The starting design is an 86-residue minibinder against an HTH marR-type domain-containing protein from Nocardia.

Target sequence: MSTIVGGFATLHGALRAAERSWLRHLDAALCARQLSADQWAMLSKLSDQVGVTMSELAARAQLPPSSATRHADALAERGLIFRIAAEDDRRRILIGLTKRGTELVESVRCEESRAEEELRKRIGARSHAELLRLLEMVTDVPVAD

Starting binder: PSPEELKEEDLRRFRRGFRQAPPEDYEHVVVVQAFYFLRRAPLELFLEFLRDAERFALEETAGNPEMAERLRKLFRRIAEEARREA

Folding the sequences together gives this model.
Amino acid sequence: MSTIVGGFATLHGALRAAERSWLRHLDAALCARQLSADQWAMLSKLSDQVGVTMSELAARAQLPPSSATRHADALAERGLIFRIAAEDDRRRILIGLTKRGTELVESVRCEESRAEEELRKRIGARSHAELLRLLEMVTDVPVAD
Amino acid sequence: PSPEELKEEDLRRFRRGFRQAPPEDYEHVVVVQAFYFLRRAPLELFLEFLRDAERFALEETAGNPEMAERLRKLFRRIAEEARREA
Repeated sequence: MSTIVGGFATLHGALRAAERSWLRHLDAALCARQLSADQWAMLSKLSDQVGVTMSELAARAQLPPSSATRHADALAERGLIFRIAAEDDRRRILIGLTKRGTELVESVRCEESRAEEELRKRIGARSHAELLRLLEMVTDVPVAD
Repeated sequence: PSPEELKEEDLRRFRRGFRQAPPEDYEHVVVVQAFYFLRRAPLELFLEFLRDAERFALEETAGNPEMAERLRKLFRRIAEEARREA
């Protein structure tokens, strides 16, 4: 499962190996902070978009409603999110990050940034920028008819 | 619902959420509620909401001048961002 030193046969294989290595860094950061992948999906979406309803959050995190509710309860108990409900309408619950939740998300992002900086040091800033540019170009390759 | 009814519903939600939040989360409540209403209301109605929400928040924090000033700056920034997107 490890990256093969000096010999990727295809772009797909290289991308899979790189992604796998990167995900190990994320998993370690989440474990250290007692977060599941589903909880991280919810927190990261709340960081990306402000003013979402519980229904929108579940959909965007790609979670069944019951699972999203259970995770929201756990995150609220940890003081990481807050919920705002309409007076007589429980169907419109707004979800947001608390200060603690924001700091926790930022700490995970900081670990990702640290990993990014270590990569930049390893391959050089110029190569790092060129790699990102080339990956963007590859992402835009047209799909065959 | 009429524009005034829509605004009053969101103001009630804001006031309840604000009073229930610990002070360290006041700014987050303001941001979440403001952007939720902004997505659903024309700019002029949104700016009316902001003025009423700010008045309430400043009254609730009258005993904490530092927090009141932070909130005043936050409301101004939100209004500026909303006008830029209009």

Two binder helices meet the target's strands and loops. On helix 1, R13 and R16 reach the target stretch from I84 to E87. Helix 2 runs from D25 and H28, beside target T98 and K99, through V29 and V32, over target F82, to F35, Y36 and R39, along the target loop from V50 to T53. All structures and effects on binding are computed, not measured.

## Mutant 1: R16→W

Binder R16 hydrogen-bonds to the backbone of target A85 and rests against target E87. Tryptophan here is predicted to diminish binding sharply. No reliable pose emerges, perhaps because the bulky ring fits poorly beside this polar loop. The starting design remains the running best.

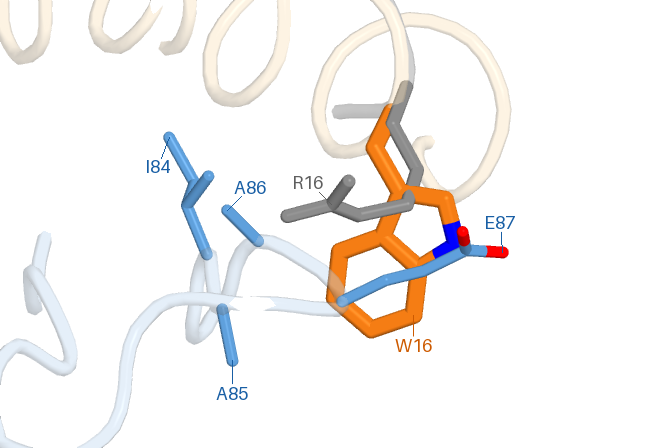
Binder R16→W near target I84 to E87, with the old side chain gray, the new one orange and target residues blue. These views use one predicted model apiece and draw its polar contacts as dashes; a bond that most other predictions lack is treated as absent in the text.

## Mutant 2: V32→H

On helix 2, V32 sits among target V50, F82 and L94. The change greatly diminishes predicted binding, and the binder cannot be placed with confidence. A larger, polar ring probably suits this hydrophobic patch badly.

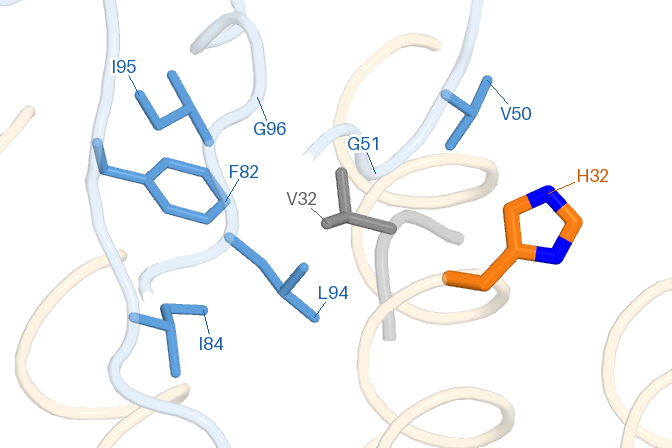
Binder V32→H with target V50, F82 and L94.

## Mutant 3: H28→N

Binder H28 lies against target F82, T98 and K99. Asparagine is predicted to boost binding, and this mutant becomes the running best. N28 still touches target F82 and hydrogen-bonds to target T102 and the L97 backbone, suggesting that a compact amide fits these polar groups better. Binder R13 also gains a salt bridge to target D89 and a hydrogen bond to the target R92 backbone.

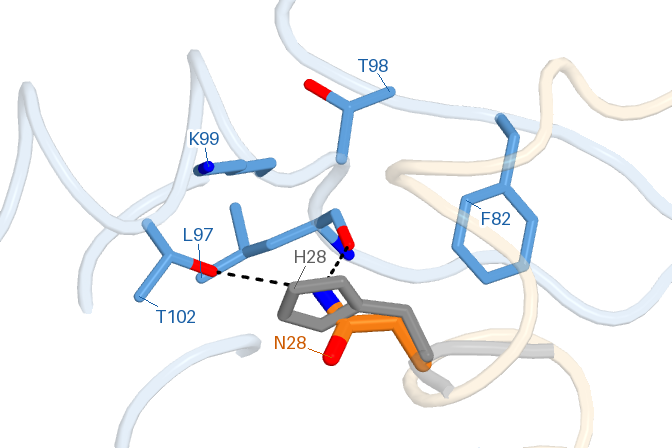
Binder H28→N with target F82, L97 and T102.

## Mutant 4: R39→S

R39, on helix 2, forms a salt bridge with target E56 and a hydrogen bond to the target G51 backbone. With serine, predicted binding diminishes steeply. S39 makes no lasting target contact and is probably too short to reach either partner.

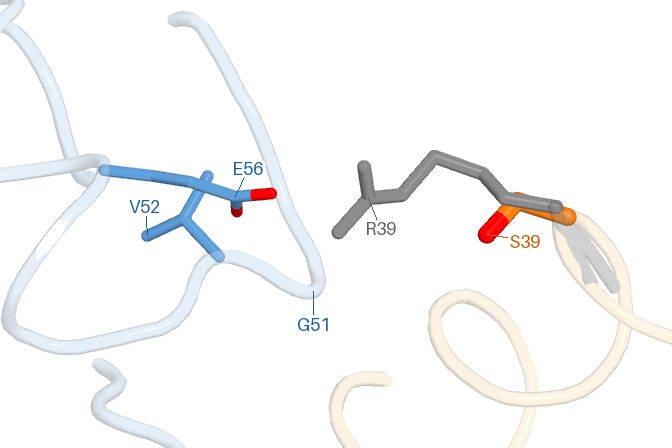
Binder R39→S with target G51, V52 and E56.

## Mutant 5: V32→H

Histidine is now tried in the N28 background, where binder V32 touches target F82 and L94. It is again predicted to diminish binding severely. No dependable pose results, so N28 apparently cannot offset a polar ring in this patch.

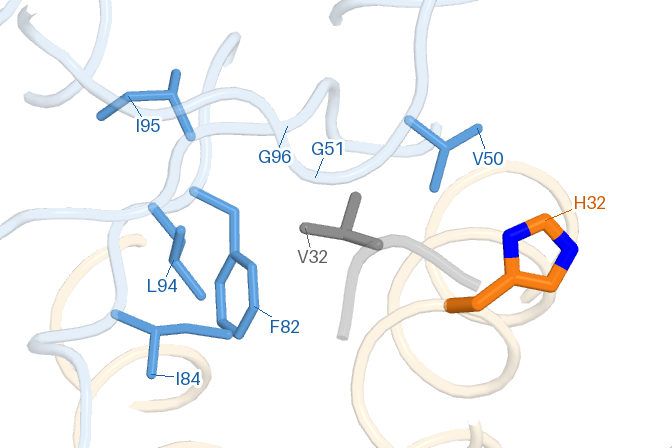
Binder V32→H amid target V50, F82, I84 and L94.

## Mutant 6: F35→L

The ring of F35, on helix 2, leans on target V50. Leucine diminishes modelled binding by a wide margin and leaves the pose uncertain. Hydrophobic character alone seems insufficient, and the ring's reach or flat face may matter.

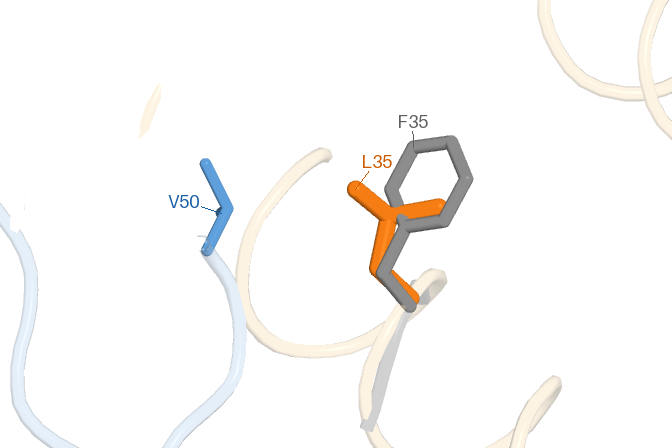
Binder F35→L beside target V50.

## Mutant 7: D25→Q

Binder D25 touches target T98 and hydrogen-bonds to the target K99 backbone. The change is expected to diminish binding heavily. There is no trustworthy pose, but a short carboxylate plausibly suits the backbone at the start of this target helix better than a longer, neutral amide.

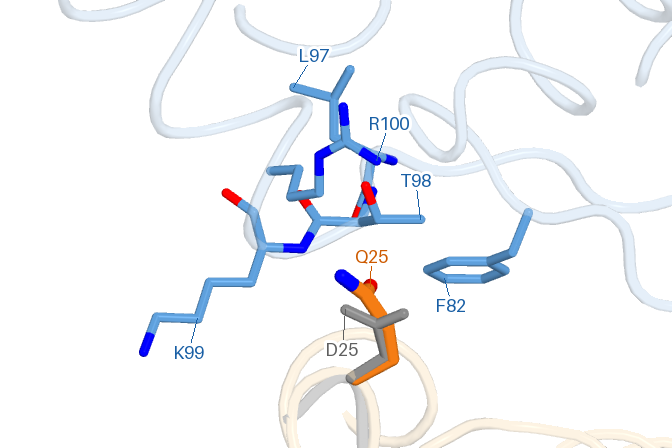
Binder D25→Q, laid onto the earlier design's pose, near target T98 and K99.

## Mutant 8: E9→A and V31→R

E9, on helix 1, lies near the like-charged target D89, while V31, on helix 2, touches target V50. Together the changes are predicted to boost binding, and both enter the running best. A9 only grazes target D88, R31 only grazes target V50, and binder R13 loses its bonds to target D89 and R92. Relief of charge repulsion may help, but neither change is tested alone.

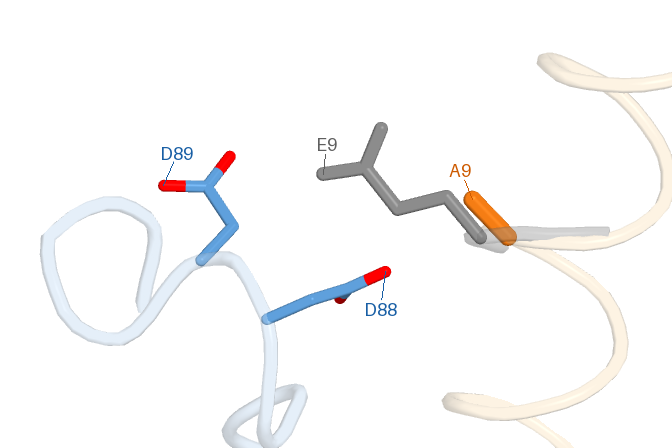
Binder E9→A near target D88 and D89.

## Mutant 9: R13→L and G17→A

On helix 1, R13 lies across target I84, A86 and L94, and G17 scarcely reaches target I84. Predicted binding holds about level, and the pair is not kept. L13 retains only target A86, while A17 settles against target I84, so a loss and a gain may cancel.

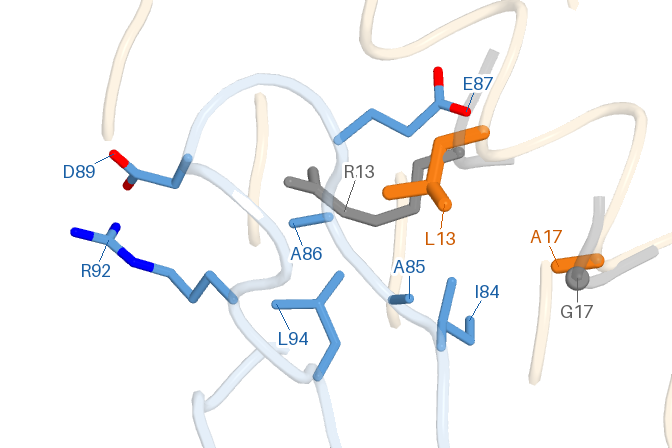
Binder R13→L and G17→A with target I84, A86 and L94.

## Mutant 10: R16→W and E24→Y

Binder R16 now just brushes target A85 and E87, and E24, on helix 2, rests on target K99. The pair is predicted to diminish binding drastically, with no reliable pose. Tryptophan could account for this, as in mutant 1, leaving the effect of Y24 unknown.

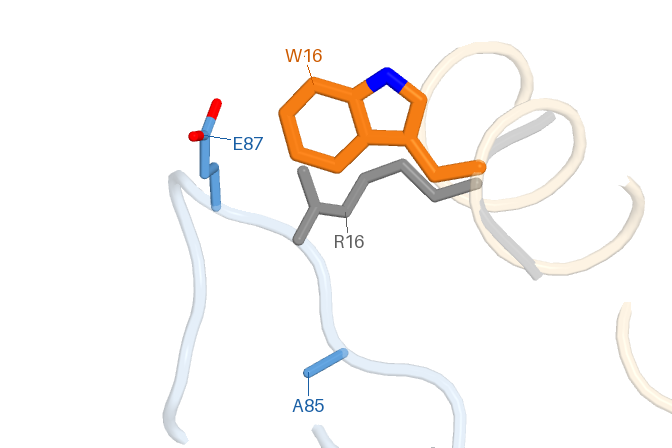
Binder R16→W, laid onto the earlier design's pose, near target A85 and E87.

## Mutant 11: V29→L and R39→Y

Binder V29 touches target F82, and binder R39 bonds to target G51 and E56. Computed binding is greatly diminished. L29 adds contact with target I84, but Y39 loses both bonds and merely skims target V50. Losing arginine is the likelier cause, given mutant 4, though L29 may contribute.

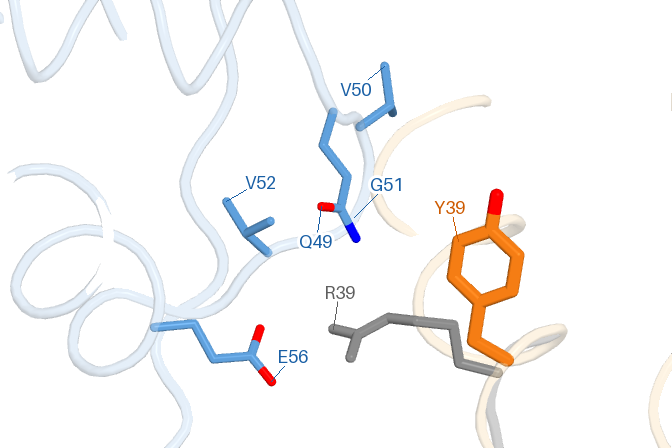
Binder R39→Y with target V50, G51 and E56.

## Mutant 12: V32→I

In the running best, V32 nestles against target V50, F82 and L94. One extra methylene is predicted to diminish binding sharply. I32 keeps those partners and adds target G96, so the contacts do not explain the loss. Taken with the histidine mutants, it suggests a tight size limit.

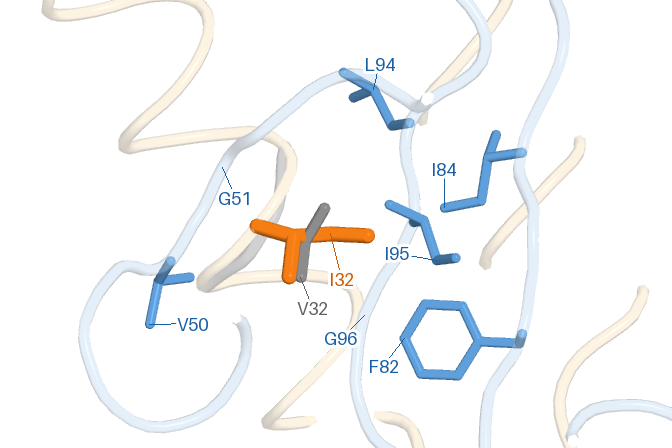
Binder V32→I with target V50, F82, L94 and G96.

## Mutant 13: Y36→F

Y36, on helix 2, covers target G51, T53 and L94. Removing its hydroxyl leaves predicted binding essentially unchanged, and tyrosine stays. F36 touches the same residues, which suggests that the ring does the work.

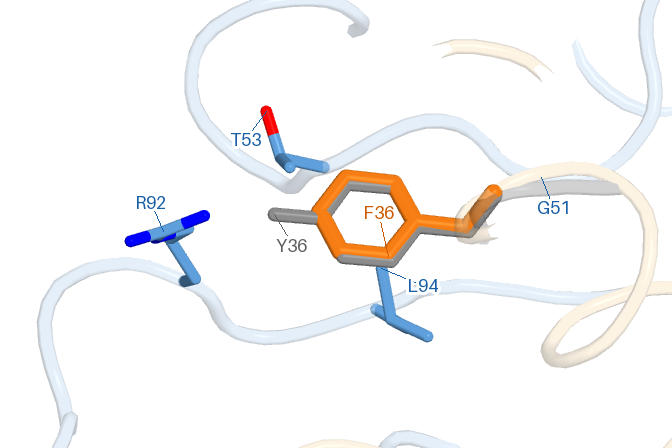
Binder Y36→F with target G51, T53 and L94.

## Mutant 14: V29→I

Binder V29 sits against target F82. Isoleucine makes little difference to predicted binding and is not carried forward. I29 also reaches target I84, so this site seems to have spare room, with little reward for filling it.

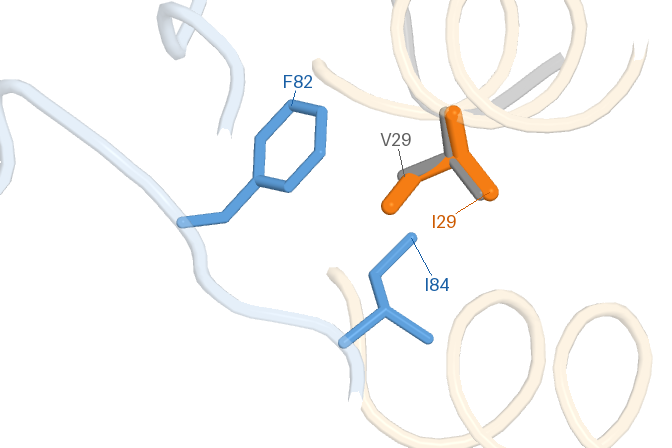
Binder V29→I with target F82 and I84.

## Mutant 15: E8→Q

E8, on helix 1, has no persistent contact with the target. Modelled binding stays much the same, and the running best stands. Q8 finds no partner either, which probably explains why the charge matters little.

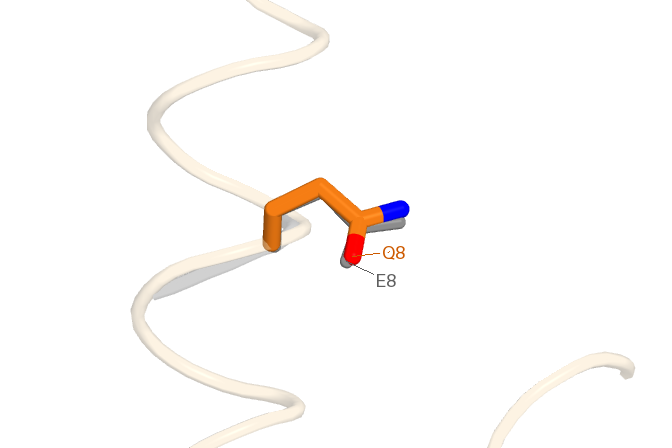
Binder E8→Q, with no target residue close enough to draw.

## Mutant 16: R16→Q

Binder R16 makes only glancing contact with target A85 and E87. Glutamine is predicted to be roughly neutral for binding and is not adopted. Q16 hydrogen-bonds to the target E87 backbone, and binder R13 regains its bond to the target R92 backbone. The charge at position 16 appears dispensable, pointing to bulk or shape as tryptophan's problem.

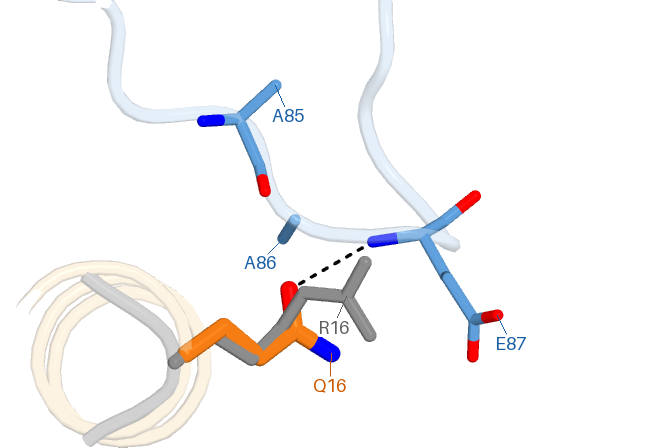
Binder R16→Q with target A85, A86 and E87.

## Mutant 17: R13→Y and Y36→A

Binder R13 contacts target I84, A86 and L94, while binder Y36 contacts target G51, T53 and L94. This mutant is predicted to diminish binding. Y13 touches only target A85 and A86, and A36 loses target T53. Thinner packing at either site could be responsible.

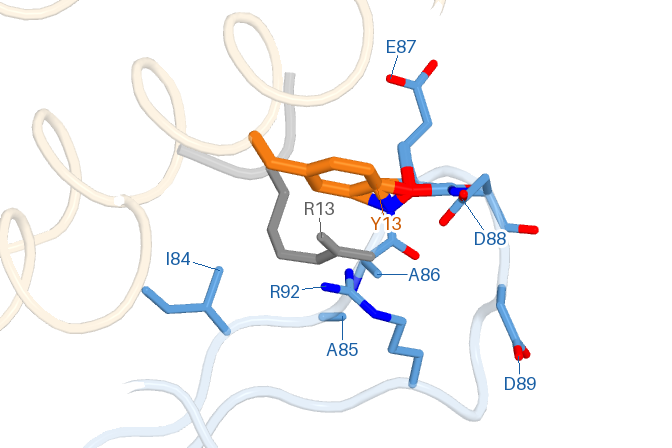
Binder R13→Y near target I84, A85 and A86.

## Mutant 18: R13→Q

Binder R13, against target I84, A86 and L94, now changes alone. Glutamine boosts predicted binding and is kept. Q13 preserves that packing, adds target A85, and hydrogen-bonds to the backbones of target I84 and R92 and to the R92 side chain. Binder D10 gains a salt bridge with target R92, and binder Q20 bonds to the target R83 backbone. A neutral amide that both donates and accepts hydrogen bonds probably suits this spot beside a target arginine.

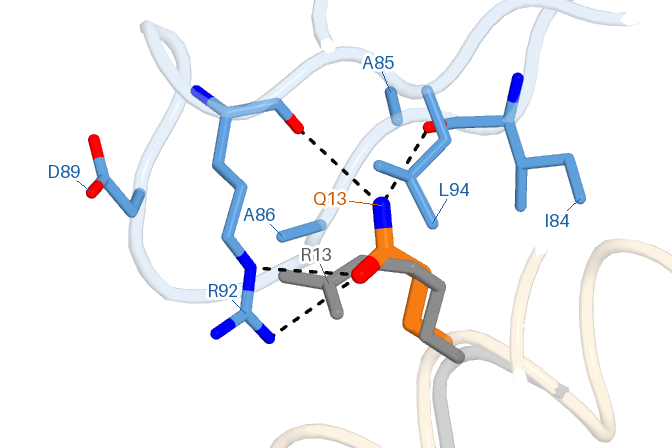
Binder R13→Q with target I84, A86, R92 and L94.

## What the predictions favor

Mutant 18 is the best design overall. It carries E9→A, R13→Q, H28→N and V31→R, which together are predicted to boost binding greatly over the start, and its interface is modelled with confidence.

Final binder: PSPEELKEADLRQFRRGFRQAPPEDYENVVRVQAFYFLRRAPLELFLEFLRDAERFALEETAGNPEMAERLRKLFRRIAEEARREA

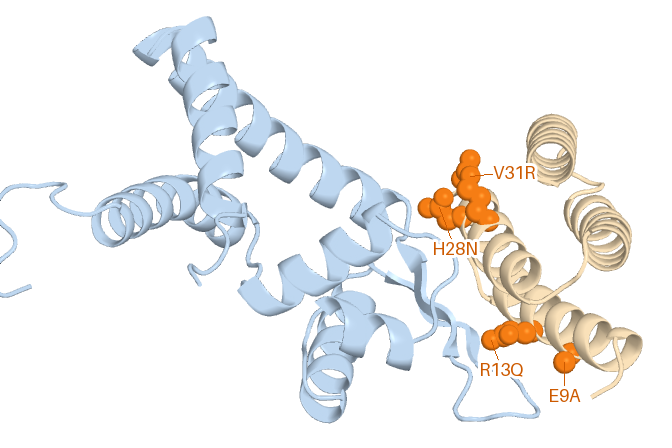
The final complex, with the target pale blue, the binder pale orange and side chains that differ from the start as orange spheres.

The predictions favor a closely fitted hydrophobic center on binder helix 2, over target V50, F82 and L94. That means valine at 32, phenylalanine at 35, valine or isoleucine at 29, and tyrosine or phenylalanine at 36.

Around that center, they favor polar binder side chains that reach the target's backbone: glutamine at 13, aspartate at 25, asparagine at 28, and arginine at 39, which also pairs with target E56. Binder A9 and R31 are supported only as a pair, while positions 8 and 16 tolerate glutamine.

The binder changes to avoid are histidine or isoleucine at 32, leucine at 35, glutamine at 25, tryptophan at 16, and loss of arginine at 39. Added contact alone is a poor guide here, since it can accompany unchanged or much weaker predicted binding.